# Antibody substitutions against a DEK-C domain-containing protein

The target is a DEK-C domain-containing protein from Sapindales.

Target sequence: MEVEIDKKTKREIKKTVKKILKGCSLNTMTEKSVREKASAELDLDIDLNDASYKAIVSECVEEFLVKAKAESEEKRAQLQRPTTT

Starting Fv, with the heavy chain (HC) and light chain (LC) each numbered sequentially: VH: EVQLQESGPSLVKPSQTLSLTCSVTGDSITRDYWSWIRKFPGNKLEYMGYISYDGDTYYHPSLKSRISITRDTSKNQHYLQLSSVTTEDTATYYCANLSRGYWGEGTLVTVSA VL: DIVLTQSPATLSVTPGDSVSLSCRASQSVLLFLHWYQQKSHESPRLLIKYANMLNSGIPSRFSGSGSGTDFTLSINSVETEDFGMYFCQQDDITPYTFGGGTKLEIK

All structures and effects described here come from computational prediction, not from measurement.

## Step 1: LC L31F, F32D, N52R and D92R

LC Leu31 rests against the target's Leu26 and Met29 (residues without a chain label are always the target's). LC Phe32 contacts Leu65 and Lys69, LC Asn52 touches Thr30, and LC Asp92 pairs with Arg76.

The calculation strongly disfavors the set and finds no reliable pose. Lost aromatic packing or repulsion from Arg76 could be responsible.

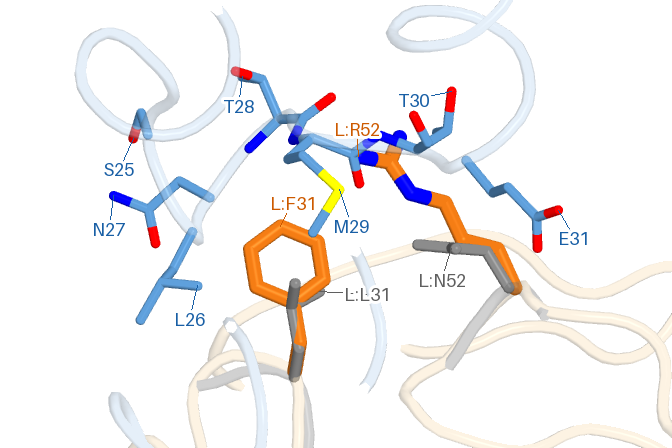
LC N52R and L31F, overlaid on the earlier pose near Leu26, Met29 and Thr30, with old side chains gray, new ones orange and target residues blue. Only one of the repeated predictions is pictured each time, with dashes for its possible hydrogen bonds; a bond that most other predictions lack is treated as absent in the text.

## Step 2: HC D54K, Y58F and S99E with LC D91Y

HC Asp54 and HC Tyr58 have no steady contacts, and HC Ser99 grazes Glu62. LC Asp91 meets Lys69 through packing, a salt bridge and a backbone hydrogen bond.

Computed binding goes up, and this variant becomes the current lead. LC Tyr91 keeps only the packing, HC Glu99 brushes Val66, and the other two remain unengaged. An aromatic ring may suit the lysine's hydrocarbon stem, though no single substitution can take the credit.

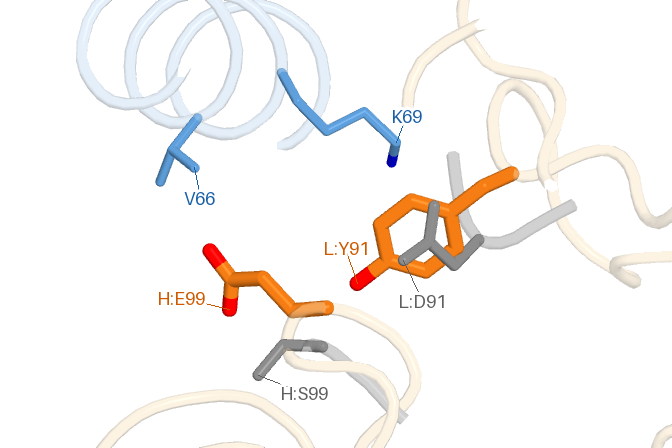
LC D91Y and HC S99E with Val66 and Lys69.

## Step 3: HC R100Y

HC Arg100 has no consistent target partner at this stage.

Predicted binding is essentially unchanged, so arginine stays. The tyrosine only skims Glu62. Elsewhere, LC Asn52 gains a hydrogen bond to the Met29 backbone while HC Glu99 nears the like-charged Glu62, effects that may cancel.

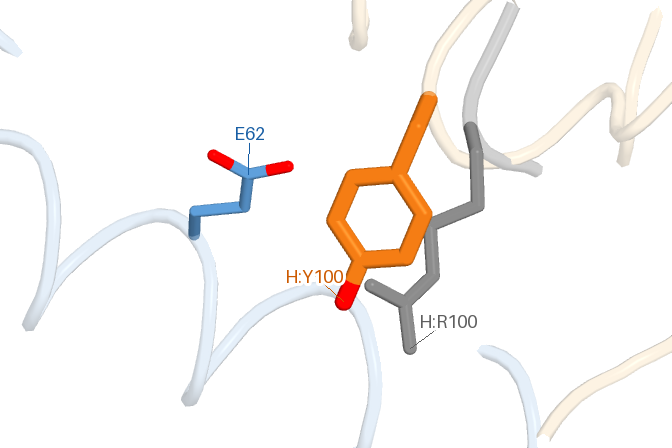
HC R100Y beside Glu62.

## Step 4: LC Y50F

LC Tyr50 lies against Leu65.

The calculation is indifferent, and tyrosine is retained. Phenylalanine contacts both Leu65 and Val66, suggesting that this nonpolar patch has little use for the hydroxyl.

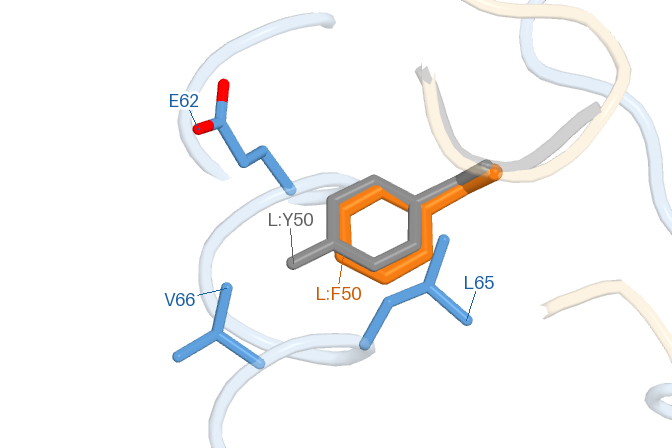
LC Y50F with Glu62, Leu65 and Val66.

## Step 5: LC D92E

In the current lead, the backbone of LC Asp92 hydrogen-bonds to Arg76.

The substitution is predicted to boost binding and is carried forward. The backbone bond now goes to Lys69. HC Tyr33 gains packing on Ala70 and Glu73, and HC Tyr50 hydrogen-bonds to Glu73. Since the charge is unchanged, the extra methylene probably acts by letting the antibody settle differently along the helix.

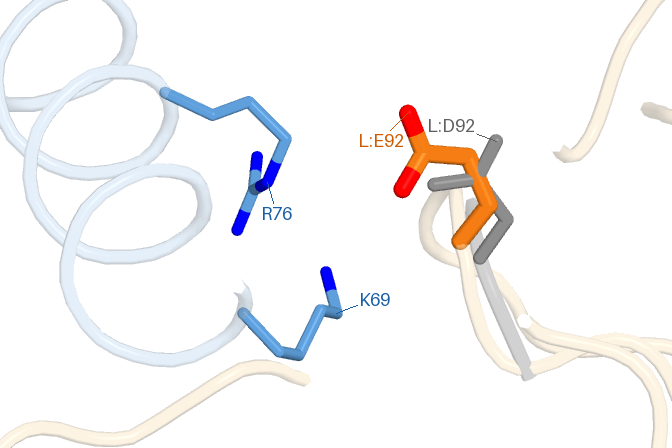
LC D92E with Lys69 and Arg76.

## Step 6: HC D32E and R100Y with LC L31T and F32V

HC Asp32 grazes Val66, while HC Arg100 now packs on it and forms salt bridges with Glu62 and Glu63. LC Leu31 covers Leu26 and Met29, and LC Phe32 touches Leu26 and Lys69.

Computed binding falls sharply, leaving no dependable pose. Smaller LC side chains may uncover the hydrophobic patch, and R100Y, neutral earlier, now removes salt bridges.

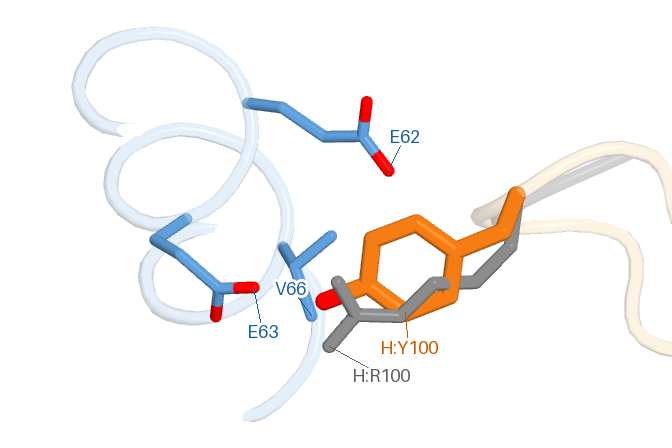
HC R100Y, overlaid on the earlier pose with Glu62, Glu63 and Val66.

## Step 7: HC Y50D with LC Y91G

HC Tyr50 packs against Glu73 and hydrogen-bonds to it. LC Tyr91 leans on Lys69.

This pair is expected to hurt considerably. HC Asp50 pairs with Arg81, LC Gly91 makes a backbone hydrogen bond to Lys69, and LC Tyr96 bonds to Glu73. However, HC Tyr33 leaves Ala70 and HC Arg100 loses its salt bridges. The new polar contacts apparently cannot replace what the rings supported.

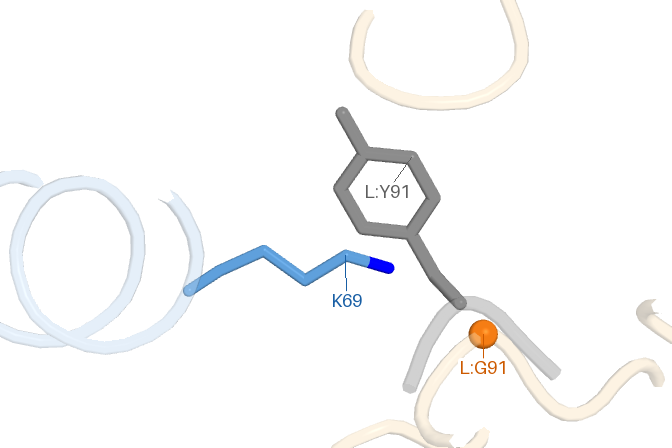
LC Y91G beside Lys69.

## Step 8: LC M53T

LC Met53 nestles among Glu31, Ser58, Val61 and Glu62.

This one substitution is predicted to diminish binding greatly, and no credible pose emerges. Short, branched threonine probably cannot fill the space that flexible methionine reaches.

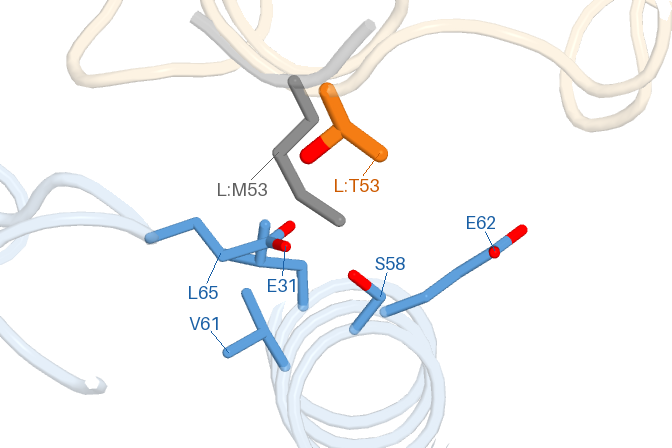
LC M53T among Glu31, Ser58, Val61, Glu62 and Leu65.

## Step 9: HC E99I with LC Y50I, N52S and Y91E

HC Glu99 lightly touches Glu62 and Val66. LC Tyr50 packs on Leu65, and LC Tyr91 on Lys69. LC Asn52 contacts Thr30 and hydrogen-bonds to the backbone of Met29 and Glu31.

The combination is heavily disfavored by the calculation. Both isoleucines find packing around Leu65, and LC Glu91 pairs with Lys69. Yet LC Ser52 lacks the hydrogen bonds, HC Tyr33 leaves Glu73, and the current lead's salt bridges from HC Lys54 to Glu74 and HC Arg100 to Glu63 disappear. These losses seem to outweigh the local gains.

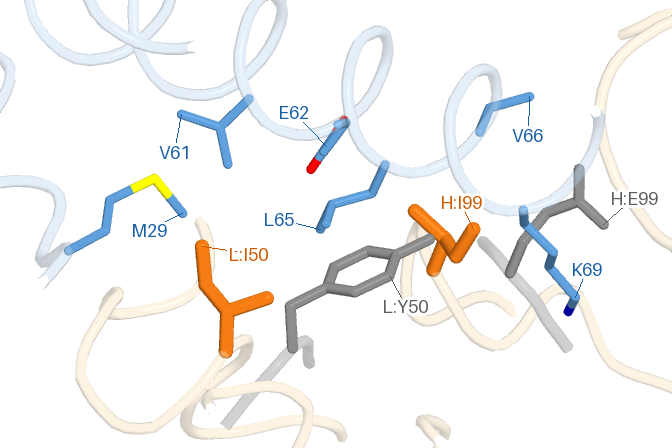
HC E99I and LC Y50I near Val61, Glu62, Leu65 and Val66.

## Step 10: HC D56A and F58Y with LC F32Y and Y96L

HC Asp56 forms a salt bridge with Arg81, and HC Phe58 has no steady partner. LC Phe32 and LC Tyr96 both flank Lys69, the former also touching Leu26.

Computed binding drops steeply, and the pose becomes uncertain. Disturbing the rings around Lys69 is a plausible but untested cause.

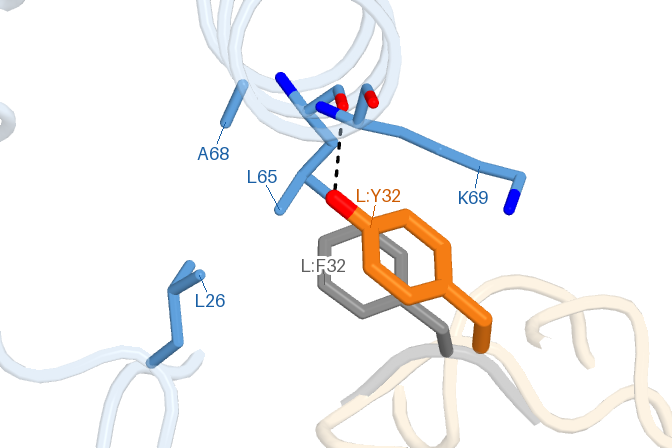
LC F32Y with Leu26, Leu65, Ala68 and Lys69.

## Step 11: HC Y33F, Y50M and D56L with LC Y91R

HC Tyr33 rests on Ala70 and Glu73, HC Tyr50 bonds to Glu73, HC Asp56 pairs with Arg81, and LC Tyr91 contacts Lys69.

The changes are expected to hurt badly, and no trustworthy pose results. Methionine cannot replace the hydroxyl's bond to Glu73, and arginine may repel Lys69.

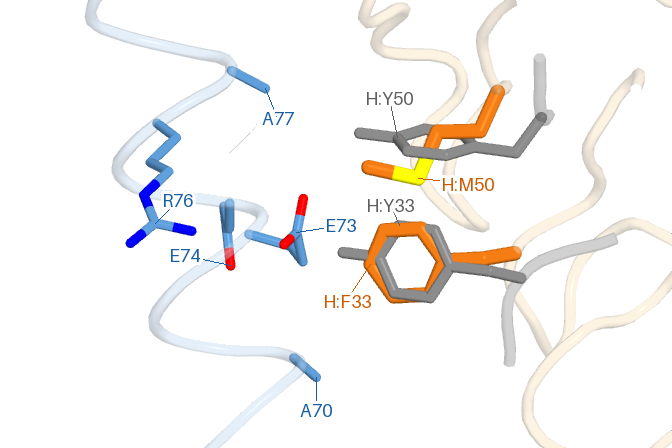
HC Y33F and Y50M near Ala70, Glu73 and Ala77.

## Step 12: LC Y91D and T94V

LC Tyr91 packs on Lys69, while LC Thr94 just reaches Glu73 and Arg76.

Computed binding goes down by a wide margin. LC Asp91 recovers its original bonds to Lys69, and LC Val94 has no steady contact. LC Tyr96 bonds to Glu73, but HC Tyr33 loses its packing and HC Tyr50 its hydrogen bond. The restored salt bridge may favor a seating that suits the heavy chain less.

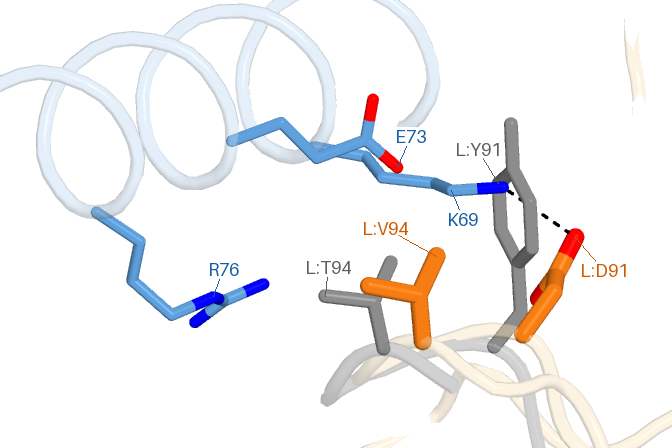
LC Y91D and T94V with Lys69, Glu73 and Arg76.

## Step 13: HC Y50L

HC Tyr50 offers Glu73 both packing and a hydrogen bond.

Leucine is strongly disfavored by the calculation. It makes no lasting contact, and the pose shifts: HC Tyr33 leaves Ala70 and Glu73, HC Arg100 loses Glu62, and HC Glu99 approaches the like-charged Glu73. The tyrosine appears to anchor this side of the interface, consistent with the earlier variants that replace it.

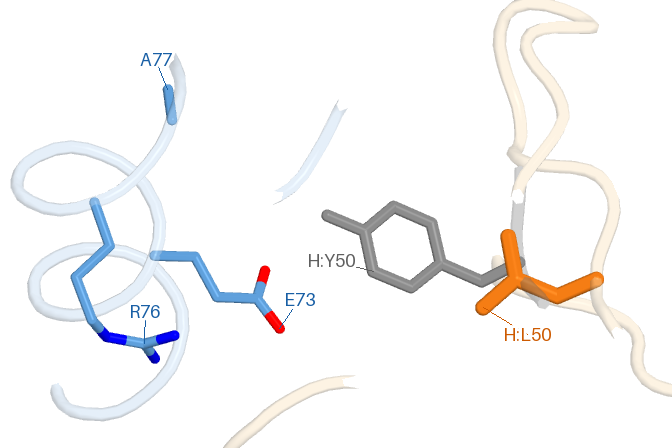
HC Y50L with Glu73, Arg76 and Ala77.

## Step 14: HC D56N with LC T94V

HC Asp56 holds a salt bridge to Arg81, and LC Thr94 skims Glu73 and Arg76.

Together they are predicted to boost binding, and both join the current lead. HC Asn56 only brushes Arg81, so that salt bridge seems dispensable. LC Val94 packs on Arg76, perhaps suiting its aliphatic stem. Neither is tested alone, but valine's presence here points toward LC Y91D as the problem in step 12.

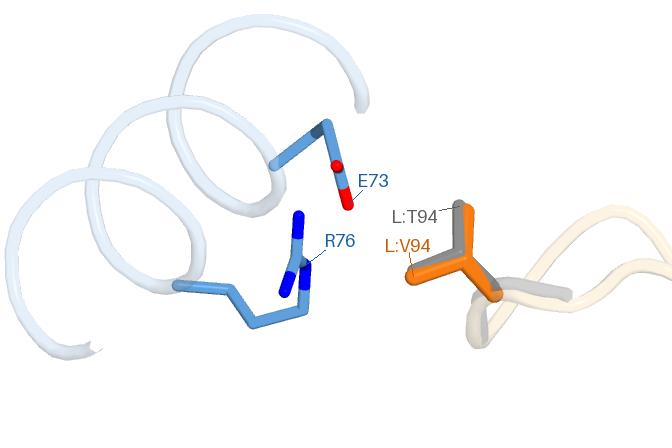
LC T94V with Glu73 and Arg76.

## Step 15: HC Y33D and Y50H with LC L30F and L31A

HC Tyr33 and HC Tyr50 converge on Glu73, with the former also covering Ala70. LC Leu30 and LC Leu31 contact Leu26, and the latter reaches Met29.

The set is predicted to diminish binding severely, with no convincing pose. Aspartate may repel Glu73 while alanine exposes the hydrophobic patch, but their effects cannot be separated.

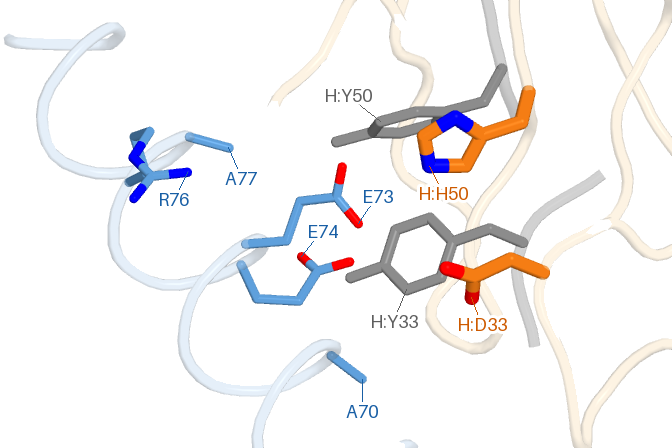
HC Y33D and Y50H near Ala70, Glu73 and Ala77.

## What the predictions favor

The best design comes from step 14 and carries HC D54K, D56N, Y58F and S99E with LC D91Y, D92E and T94V. Its predicted binding far exceeds that of the starting Fv, with moderate confidence in the interface.

Final sequence: VH: EVQLQESGPSLVKPSQTLSLTCSVTGDSITRDYWSWIRKFPGNKLEYMGYISYKGNTFYHPSLKSRISITRDTSKNQHYLQLSSVTTEDTATYYCANLERGYWGEGTLVTVSA VL: DIVLTQSPATLSVTPGDSVSLSCRASQSVLLFLHWYQQKSHESPRLLIKYANMLNSGIPSRFSGSGSGTDFTLSINSVETEDFGMYFCQQYEIVPYTFGGGTKLEIK

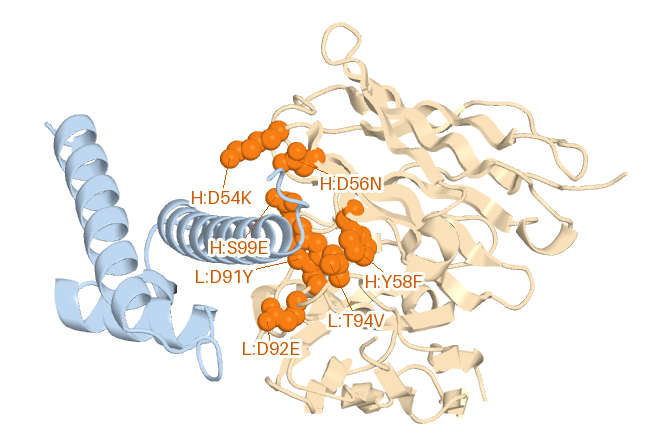
The final complex, with the target pale blue, the binder pale orange and side chains that differ from the start as orange spheres.

Single substitutions give the clearest guidance. The predictions favor a long, flexible methionine at LC 53 against Val61 and its neighbors, tyrosine at HC 50 to pack and bond with Glu73, and glutamate over aspartate at LC 92. Either tyrosine or phenylalanine serves at LC 50, over Leu65.

The remaining preferences are inferred from combined changes and modelled contacts. Lys69 favors aromatic neighbors at LC 32, 91 and 96, and Ala70 and Glu73 accommodate another ring at HC 33. Leu26 and Met29 suit the leucines at LC 30 and 31, the adjoining backbone suits asparagine at LC 52, and Arg76 accepts valine at LC 94. Positive side chains at LC 49, HC 100 and HC 54 complement Glu62, Glu63 and Glu74.

The predictions argue against shortening LC Met53, replacing HC Tyr50, or trading aromatic packing on Lys69 for a salt bridge.